Target, the bacterial transcriptional regulator MraZ: MLFLGEYDYTIDAKQRLAIPAEVRDVLNPEVHGAAFIAAPGGNGSLWLWPEKTFERLSTEFDSSLLGDDQLDDFERLMFSQAARVPLDSAGRVRLPARLLTQYGLKDSVKVLGVRDHLELVDPVEWEAERKRLEPAKEEMIKSARRTMADRRRKLDQ

Starting binder, a nanobody: QVQLVESGGGLVQAGGSLRLSCAASGFTSGIMLMAWYRQAPGKQRELVAAIVFWRSTLYADFVKGRFTISRGNAKNTVYLQMNSLSVEDTAVYYCATLTILEGGRLSQYWGQGTQVTVSS

Predicted complex (target, then binder):
């Protein structure tokens, strides 16, 4: 399963968002479920996970970094802020109003395919992030090339 | 793999303040949390503060409102503002992450640490 691309969509008056056809085409209900989980994302945006992918993620919360009481707090934050959003027959999900408000999502939204999940972002915020990333792109490429050269030298020894 | 660089440690008098910073670099990932830990000589490493999902903060009880973890303007950067420092805060402070990898697996990464020394 591989989610790709950028999509400009709208959230309608009933808080519904279309899921890209390219995304729906790679979903298998037996493997991925018939719903998404809307949950806090790792970069501060709202993410949509295939339901069964999120279930697997939730079983991998490891106490090796967090103590038992901090792990309990982490889980309470994640699951209390998550919502299951079923895919309807028209290929849409209905997002809770509280999540739209919390993440600043209005009638226009950018949907990003990010391998195993979707990311929902405000279009204005996304365009600003793209402009920030463009100057850093060259330095990130240089850093990656240096890392690869260093690894090749170590392997040749 | 994620590389973490801490900075901002040093020597400070009791009652003083320091601001630590941590930047994560390397492959793109979904960083679920960034945290500060500390380890004093002869003691176990302990959580100081964490920012979770870039929105919620957690603090150890011993912090008692003296420290604040915050998100930096630069991507994947956090600060720890430490106020009202006492000699008991002397430790090596470590940045750590909990990161999602491909396939939904979670992995942790640690920085090298930065020394904070509080003199009386």
């Amino acid at each position: 399963m591989l989610f790709l691309g950028e999509y400009d969509y709208t959230i309608d008056a009933k808080q519904r968002l279309a899921i890209p056809a390219e995304v729906r085409d790679v979903l298998n209900p037996e493997v991925h479920g018939a719903a998404f989980i809307a949950a806090p994302g790792g970069n501060g945006s709202l993410w949509l996970w295939p339901e069964k992918t999120f279930e697997r993620l939730s079983t991998e919360f490891d106490s090796s970094l967090l103590g038992d009481d901090q792990l309990d707090d982490f889980e309470r934050l994640m699951f209390s802020q998550a919502a299951r959003v079923p895919l309807d027959s028209a290929g849409r999900v209905r997002l809770p109003a509280r999540l739209l408000t919390q993440y600043g999502l209005k009638d226009s939204v950018k949907v990003l395919g990010v391998r195993d999940h979707l990311e929902l972002v405000d279009p204005v915020e996304w365009e600003a992030e793209r402009k920030r990333l463009e100057p850093a792109k060259e330095e990130m490429i240089k850093s990656a090339r240096r890392t690869m050269a260093d690894r090749r030298r170590k392997l040749d020894q | 793999q994620v590389q973490l660089v801490e900075s901002g440690g040093g020597l400070v008098q009791a009652g003083g303040s320091l601001r630590l910073s941590c930047a994560a670099s390397g492959f793109t990932s979904g960083i679920m949390l960034m945290a500060w830990y500390r380890q004093a000589p002869g003691k176990q490493r302990e959580l100081v503060a964490a920012i979770v999902f870039w929105r919620s903060t957690l603090y150890a009880d011993f912090v008692k409102g003296r420290f604040t973890i915050s998100r930096g303007n630069a991507k994947n950067t956090v600060y720890l503002q430490m106020n009202s420092l006492s000699v008991e805060d002397t430790a090596v402070y470590y940045c750590a992450t909990l990161t999602i990898l491909e396939g939904g697996r979670l992995s942790q990464y640690w920085g090298q640490g930065t020394q904070v020394t509080v003199s009386s």

The site combined a hydrophobic helical face (target Phe74, Leu77, Met78), a glycine-rich strand and turn (Pro40 to Ser45) followed by Trp47 and Trp49, and a loop carrying Phe61, Leu65 and Leu66. The binder's CDR2 covered the helical face and turn, while CDR3 reached the tryptophans and shared the loop with framework residues. Numbering runs sequentially along each chain, not by an antibody scheme. Every structure and binding effect described here was computed, not measured.

Trial 1 made the CDR1 swap Met32Leu, and predicted binding was improved. The methionine had only grazed target Pro40, Gly42 and Met78, whereas leucine packed against Gly41 and Phe74. Binder Gln108 also gained a hydrogen bond to target Ser64. A branched, less flexible hydrophobic side chain probably fitted better between strand and helix. This design became the baseline.

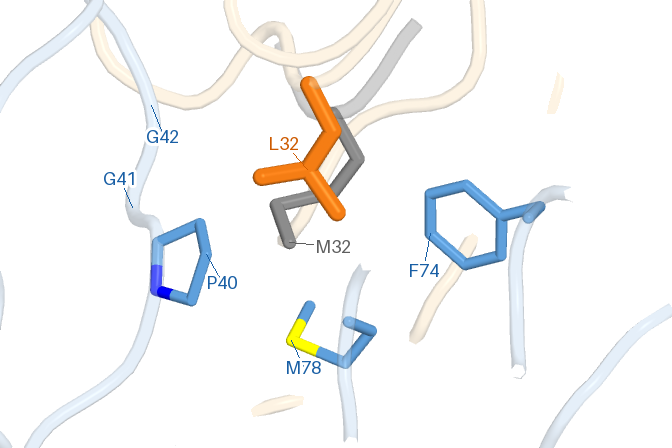
Met32Leu, with the old side chain gray, the new one orange, and target Pro40, Gly41, Gly42, Phe74 and Met78 blue. In every panel, a dashed line is a polar contact in that particular model; the discussion ignores those that don't recur across predictions.

Trial 2 combined Gly30Arg, Leu32Phe and Arg55Asn, and was far inferior to the baseline by the score. Binder Gly30 had lain lightly against target Gly42 and Trp47, Leu32 against target Gly41 and Phe74, and Arg55 against target Tyr103. The variant could not be placed reliably, so its contacts were unknown. The larger CDR1 side chains may have crowded the strand, but no single swap could be blamed.

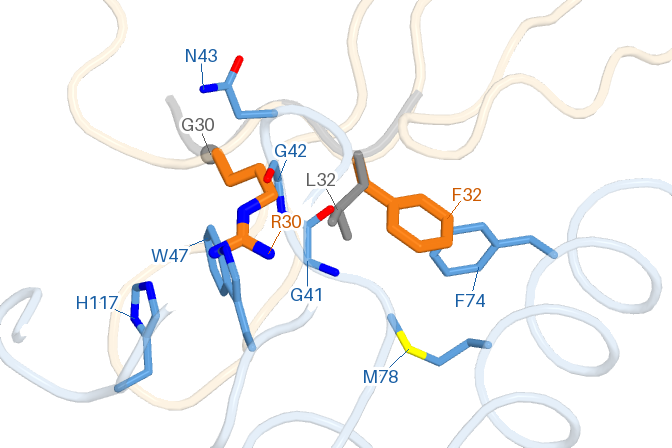
Leu32Phe and Gly30Arg, laid onto the earlier pose near target Gly41, Gly42, Trp47 and Phe74.

In trial 3, the CDR3 swaps Ala96Asp, Gly103Arg and Leu106Glu were predicted to be strongly deleterious. In the baseline, binder Ala96 skimmed target Leu65, the Gly103 backbone hydrogen-bonded to target Asp116, and Leu106 rested on target Phe61. No dependable arrangement emerged for the variant. Carboxylates are costly to strip of water, which may have made them poor neighbours for the hydrophobic loop.

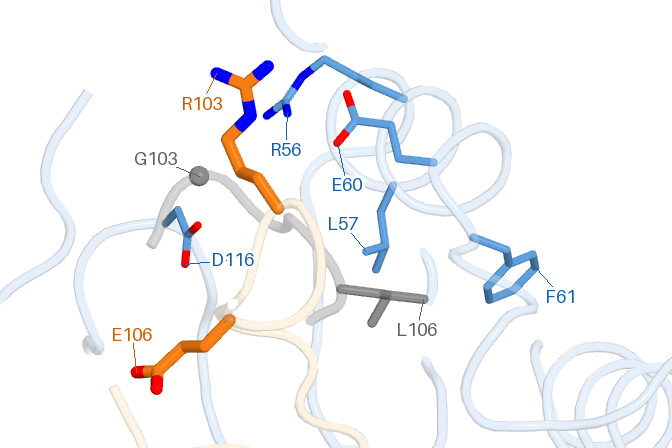
Leu106Glu and Gly103Arg, superimposed on the earlier pose with target Arg56, Leu57, Glu60, Phe61 and Asp116.

Trial 4 tested Phe53Asn alone in CDR2, and predicted binding was greatly reduced. The ring had spanned target Pro40, Phe74, Leu77 and Met78, while asparagine kept only Pro40 and Met78. New contacts appeared elsewhere, including a salt bridge from binder Lys75 to target Glu129. In this sequence background, they apparently did not repay the lost packing on the helix.

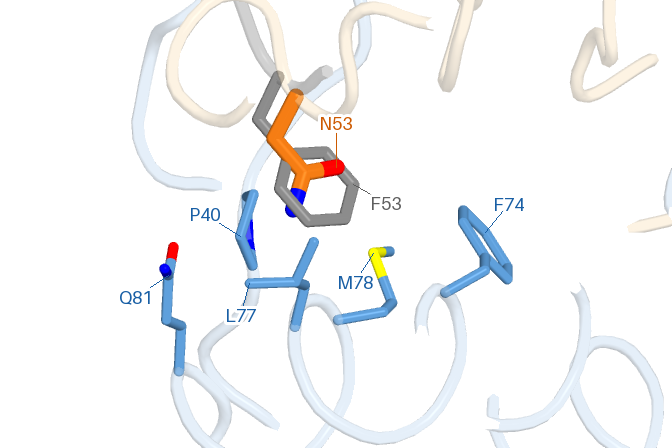
Phe53Asn among target Pro40, Phe74, Leu77, Met78 and Gln81.

Trial 5 introduced Phe53Pro, Thr97Trp and Glu102Tyr, a set predicted to be highly deleterious. It removed the same ring, broke binder Glu102's salt bridge to target Arg115, and added bulk where binder Thr97 had just reached target Leu65. Proline may also have distorted CDR2, but the modelled complex was too uncertain to separate these possibilities.

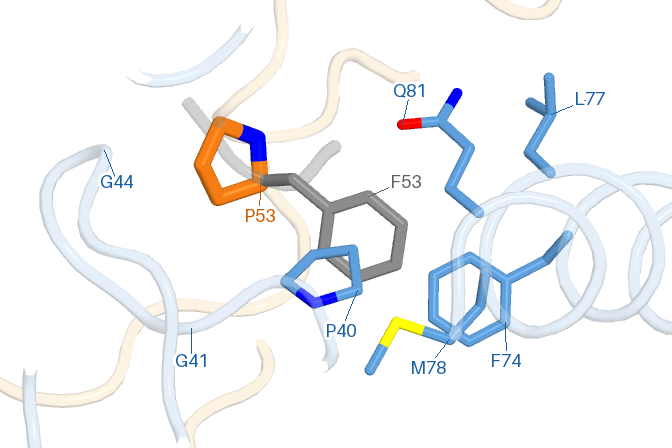
Phe53Pro with target Pro40, Phe74, Leu77 and Met78.

Trial 6, with Leu33Tyr, Glu102Gln and Leu106Asp, was inferior by the score. In CDR1, Tyr33 kept leucine's contacts with target Leu66 and Phe74 and added Leu65. In CDR3, Gln102 held target Arg115 by a hydrogen bond in place of the salt bridge. Binder Asp106 made no lasting contact, although binder Leu98 now met target Phe61. The lost charge pairing and leucine packing plausibly outweighed the gains.

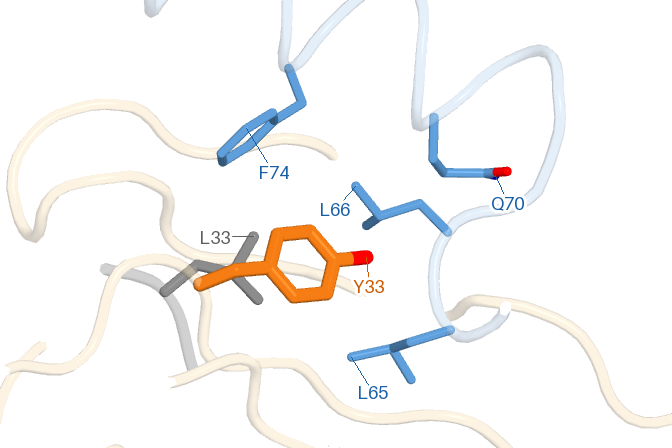
Leu33Tyr beside target Leu65, Leu66, Gln70 and Phe74.

With Ser29Asp, Leu32Lys and Gly104Ser in trial 7, predicted binding was sharply reduced. Binder Ser29 had been at the fringe of the target's turn, and the Gly104 backbone had hydrogen-bonded to target Asp116. The variant had no trustworthy placement. One possible cause was lysine's charge arriving where leucine had lain against target Gly41 and Phe74.

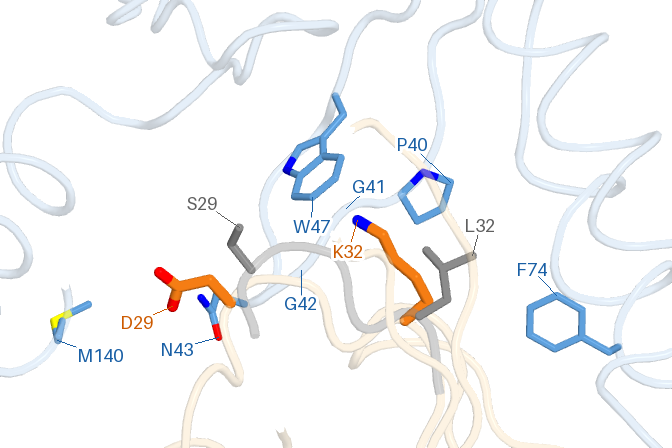
Leu32Lys and Ser29Asp near target Gly41, Gly42, Asn43, Trp47 and Phe74.

Trial 8 made Ser29Asn, Trp54Gly and Gln108Lys, which together were predicted to be deleterious. Binder Trp54 had covered target Asn43 and Gly44, but glycine hardly reached that turn. Binder Asn29 stayed peripheral, and Lys108 kept its hold on target Leu65 without the hydrogen bond to Ser64. The binder shifted, gaining some packing but losing that of Tyr37, Ile100 and Glu102 on target Leu65, Trp47 and Arg115, respectively. Removing the side chain at 54 may have allowed the movement.

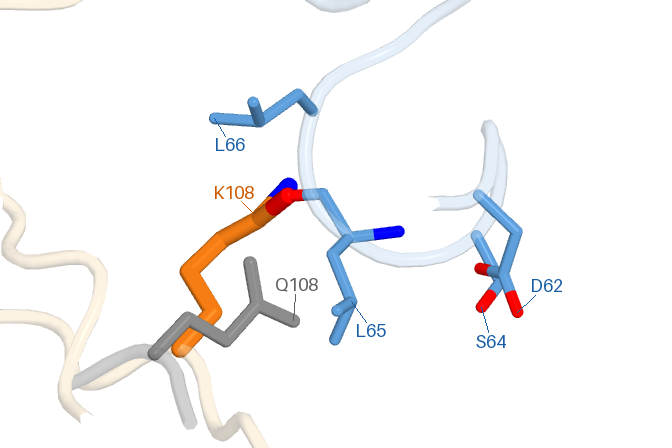
Gln108Lys alongside target Asp62, Ser64, Leu65 and Leu66.

Trial 9 combined Phe53Asn, Ser56Asp and Gly104Ala, and was superior by the score to the baseline, still that of trial 1. Binder Asn53 retained only target Pro40 from the ring's contacts. Binder Asp56 stayed on target Leu77 and added a hydrogen bond to Gln81, while Ala104 packed against target Leu57 where glycine had hydrogen-bonded to Asp116. Binder Leu32 reached target Met78, Lys75 paired with target Glu129, and Arg105 met target Glu60. Binder Arg55 lost its packing on target Tyr103, and Gln108 its hydrogen bond to target Leu65.

Because Phe53Asn alone had fared so poorly, one or both companion swaps evidently offset its cost, perhaps through the added contacts on the helices. All three were carried forward.

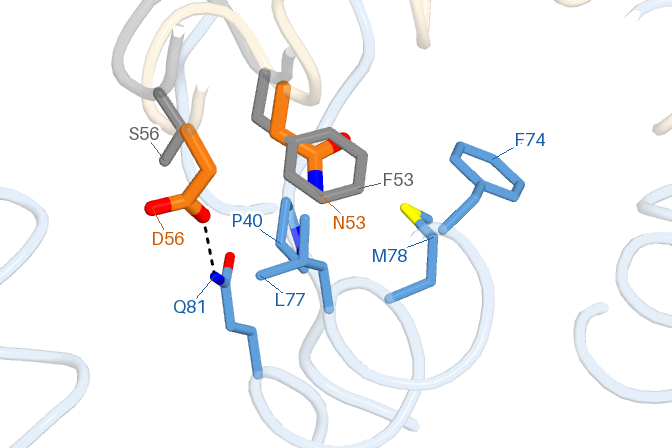
Phe53Asn and Ser56Asp with target Pro40, Phe74, Leu77, Met78 and Gln81.

Trial 10 made Ser29Asn, Trp54Gln and Gln108Lys, which together were predicted to be beneficial. Binder Gln54 preserved the packing on target Asn43 and Gly44, and hydrogen-bonded to Asn43 where tryptophan had bonded to the Gly42 backbone. Binder Lys108 remained on target Leu65 and added hydrogen bonds to the Ser64 and Leu65 backbone, whose carbonyls suit an ammonium group. Binder Asn29 made only glancing contacts. Binder Arg55 gained a hydrogen bond to target Tyr103, while binder Tyr37 and Arg105 lost packing.

The contrast with trial 8 suggested that position 54 needed a side chain able to reach the turn, though the baselines also differed. This variant became the baseline.

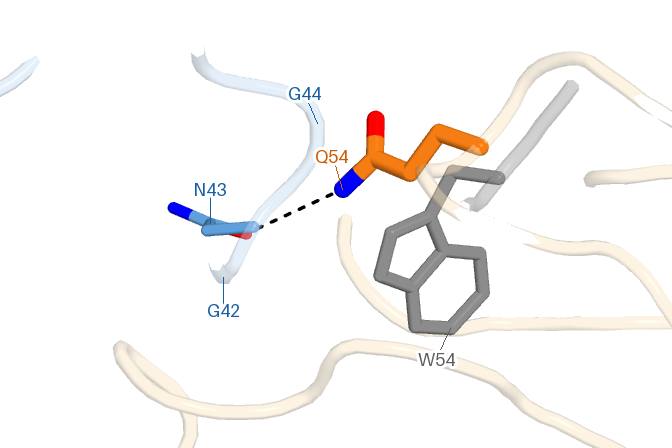
Trp54Gln at target Gly42, Asn43 and Gly44.

Trial 11 applied Leu32Ile, Arg55Ser and Leu106Ile, and predicted binding was greatly reduced. Binder Leu32 had been nested among target Pro40, Gly41, Phe74 and Met78, and binder Leu106 among target Leu57, Glu60 and Phe61. Isoleucine branches closer to the backbone and may have fitted these spaces poorly, while serine was probably too short to replace arginine at target Gln102 and Tyr103. Without a reliable model of the variant, the cause stayed open.

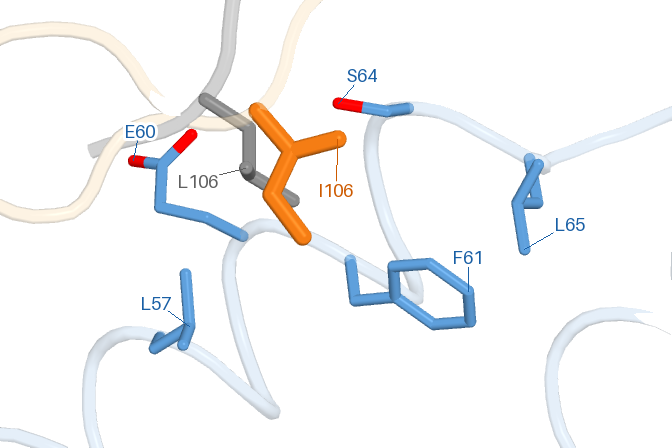
Leu106Ile near target Leu57, Glu60, Phe61, Ser64 and Leu65.

In trial 12, Gly30Pro, Asp56Gly and Gly103Ala gave a design far inferior by the score. Its position on the target was unresolved. The swaps removed the binder side chain lying on target Leu77 and restricted two binder glycines, one near target Gly42 and Trp47, the other hydrogen-bonded to target Asp116. Altered loop geometry was a plausible explanation.

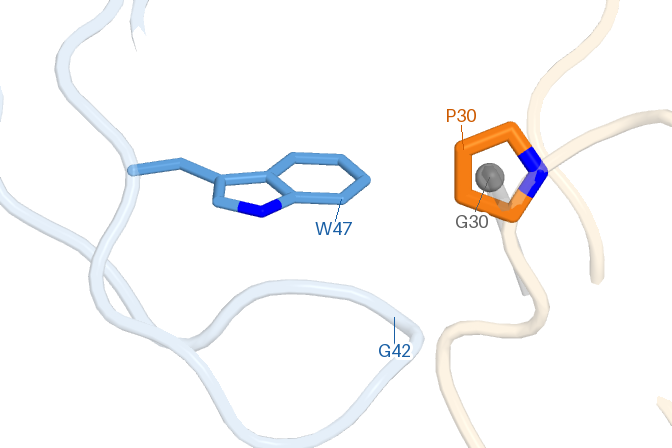
Gly30Pro beside target Gly42 and Trp47.

Trial 13 tested Gln54Ser alone, and it was predicted to be strongly deleterious. Serine only brushed target Asn43 and Gly44, giving up glutamine's packing and hydrogen bond. Neighbouring binder Asn53 lost its bond to the target Ser45 backbone, although the binder Asn29 backbone gained one to target Asn43. Polarity alone seemed insufficient here: tryptophan and glutamine had the length to lie on the turn, and glycine and serine did not.

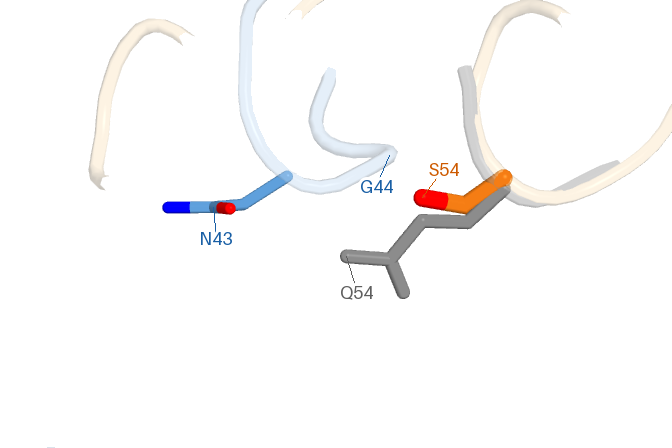
Gln54Ser at target Asn43 and Gly44.

Trial 14 brought Arg55Leu, Ala104Glu and Leu106Gly together, and predicted binding was much reduced. No credible complex was obtained. Leucine could not reproduce binder Arg55's side-chain hydrogen bonding, and glycine left nothing to lie against target Leu57, Glu60 and Phe61. Binder Glu104 may also have been repelled by target Asp116, to which the alanine's backbone had been hydrogen-bonded in the baseline.

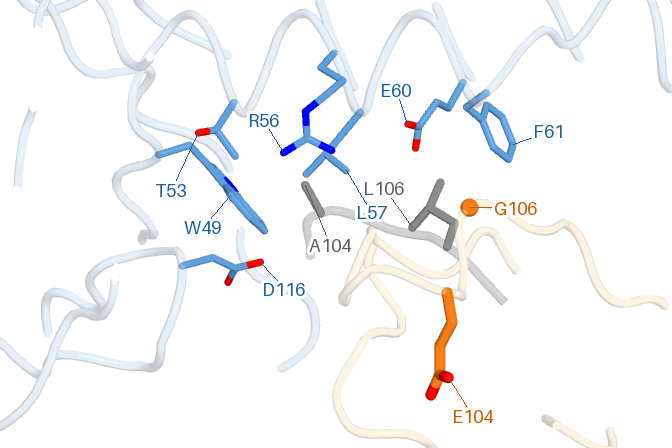
Leu106Gly and Ala104Glu with target Leu57, Glu60, Phe61 and Asp116.

Trial 15, the single CDR1 swap Asn29Gly, was far inferior by the score. Asparagine had only skimmed target Gly42, Asn43, Trp47 and Glu129, and glycine made no persistent contact, so the direct contacts hardly explained the size of the effect. However, binder Ile31 lost its backbone hydrogen bond with target Asn43, and binder Asn53 lost its bond to target Gly41 and its packing on Gly44. A more flexible CDR1 may have loosened the fit at the turn, despite new packing on target Phe61 and Leu65.

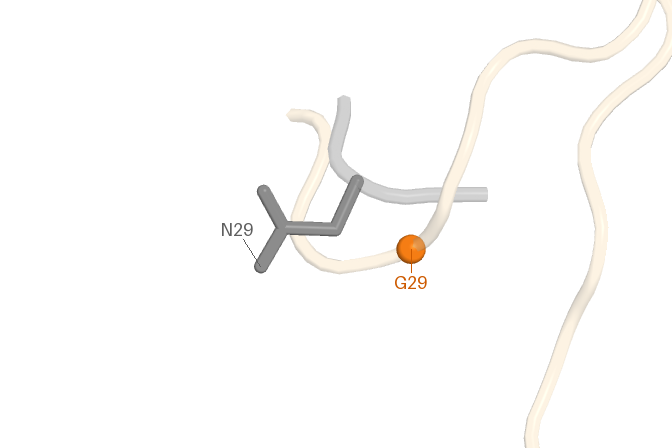
Asn29Gly, with the old binder laid onto the new pose and no target residue near enough to draw.

Trial 16 used Gly30Phe, Asn53Gln and Arg55Gln, a combination predicted to be highly deleterious. In the baseline, binder Asn53 hydrogen-bonded to target Tyr103 and the backbone of Gly41 and Ser45, and binder Arg55 also bonded to Tyr103. An extra methylene at 53 could have misaligned this network, and phenylalanine at 30 could have crowded target Gly42 and Trp47. The variant's placement was too doubtful to confirm either idea.

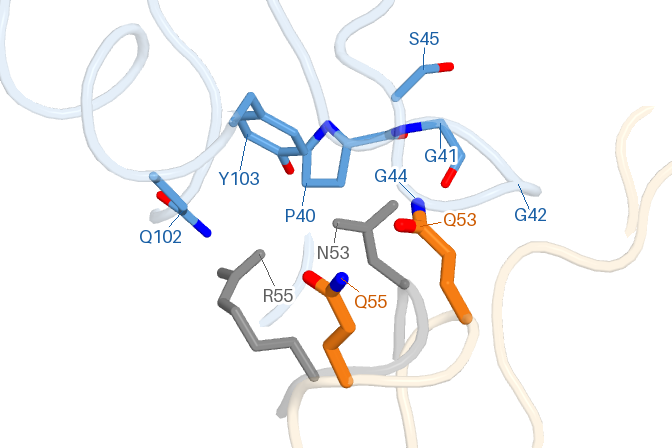
Asn53Gln and Arg55Gln among target Pro40, Gly41, Gly44, Ser45, Gln102 and Tyr103.

The best design overall was that of trial 10, carrying Ser29Asn, Met32Leu, Phe53Asn, Trp54Gln, Ser56Asp, Gly104Ala and Gln108Lys. It was far superior to the start by the score, and its interface was modelled with confidence.

Final sequence: QVQLVESGGGLVQAGGSLRLSCAASGFTNGILLMAWYRQAPGKQRELVAAIVNQRDTLYADFVKGRFTISRGNAKNTVYLQMNSLSVEDTAVYYCATLTILEGARLSKYWGQGTQVTVSS

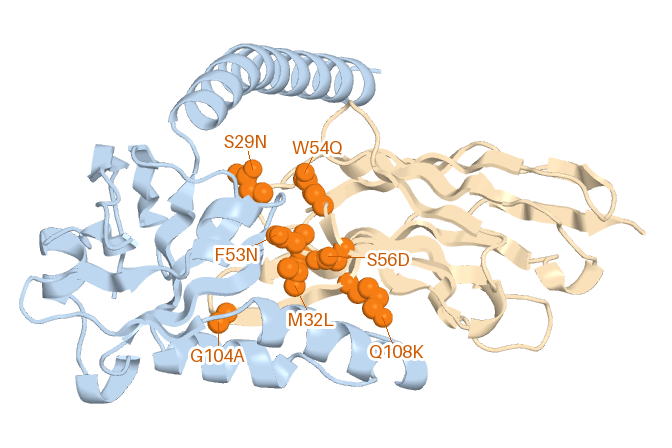
The whole final complex, with the target pale blue, the binder pale orange, and side chains differing from the start as orange spheres.

The predictions favored a binder that met the target's hydrophobic patches with aliphatic side chains and its exposed backbone with hydrogen bonds. For packing, that meant binder Leu32 between target Gly41 and Phe74, supported on Phe74 by binder Leu33, Val52 and Leu58. In CDR3, Ile100 lay on the target's tryptophans, Ala104 on target Leu57, and Leu106 on target Leu57 and Phe61.

Around the target's glycine-rich turn, they favored a long, hydrogen-bonding side chain such as glutamine at binder position 54 and asparagine over glycine at 29. Asparagine at 53 was favored only in company with binder Asp56 and Ala104. The preferred design also linked binder Arg55 to target Tyr103, Glu102 to target Arg115, Lys75 to target Glu129, and Lys108 to the target backbone at Ser64 and Leu65.

The clearest things to avoid in the binder were a short side chain at 54, glycine at 29, and loss of the ring at 53 without compensation. Charges at 32 or 106, bulk or proline at 30, and replacement of Arg55, Glu102, Gly103 or Leu106 were also disfavored, though less certainly, since each was tried only alongside other swaps.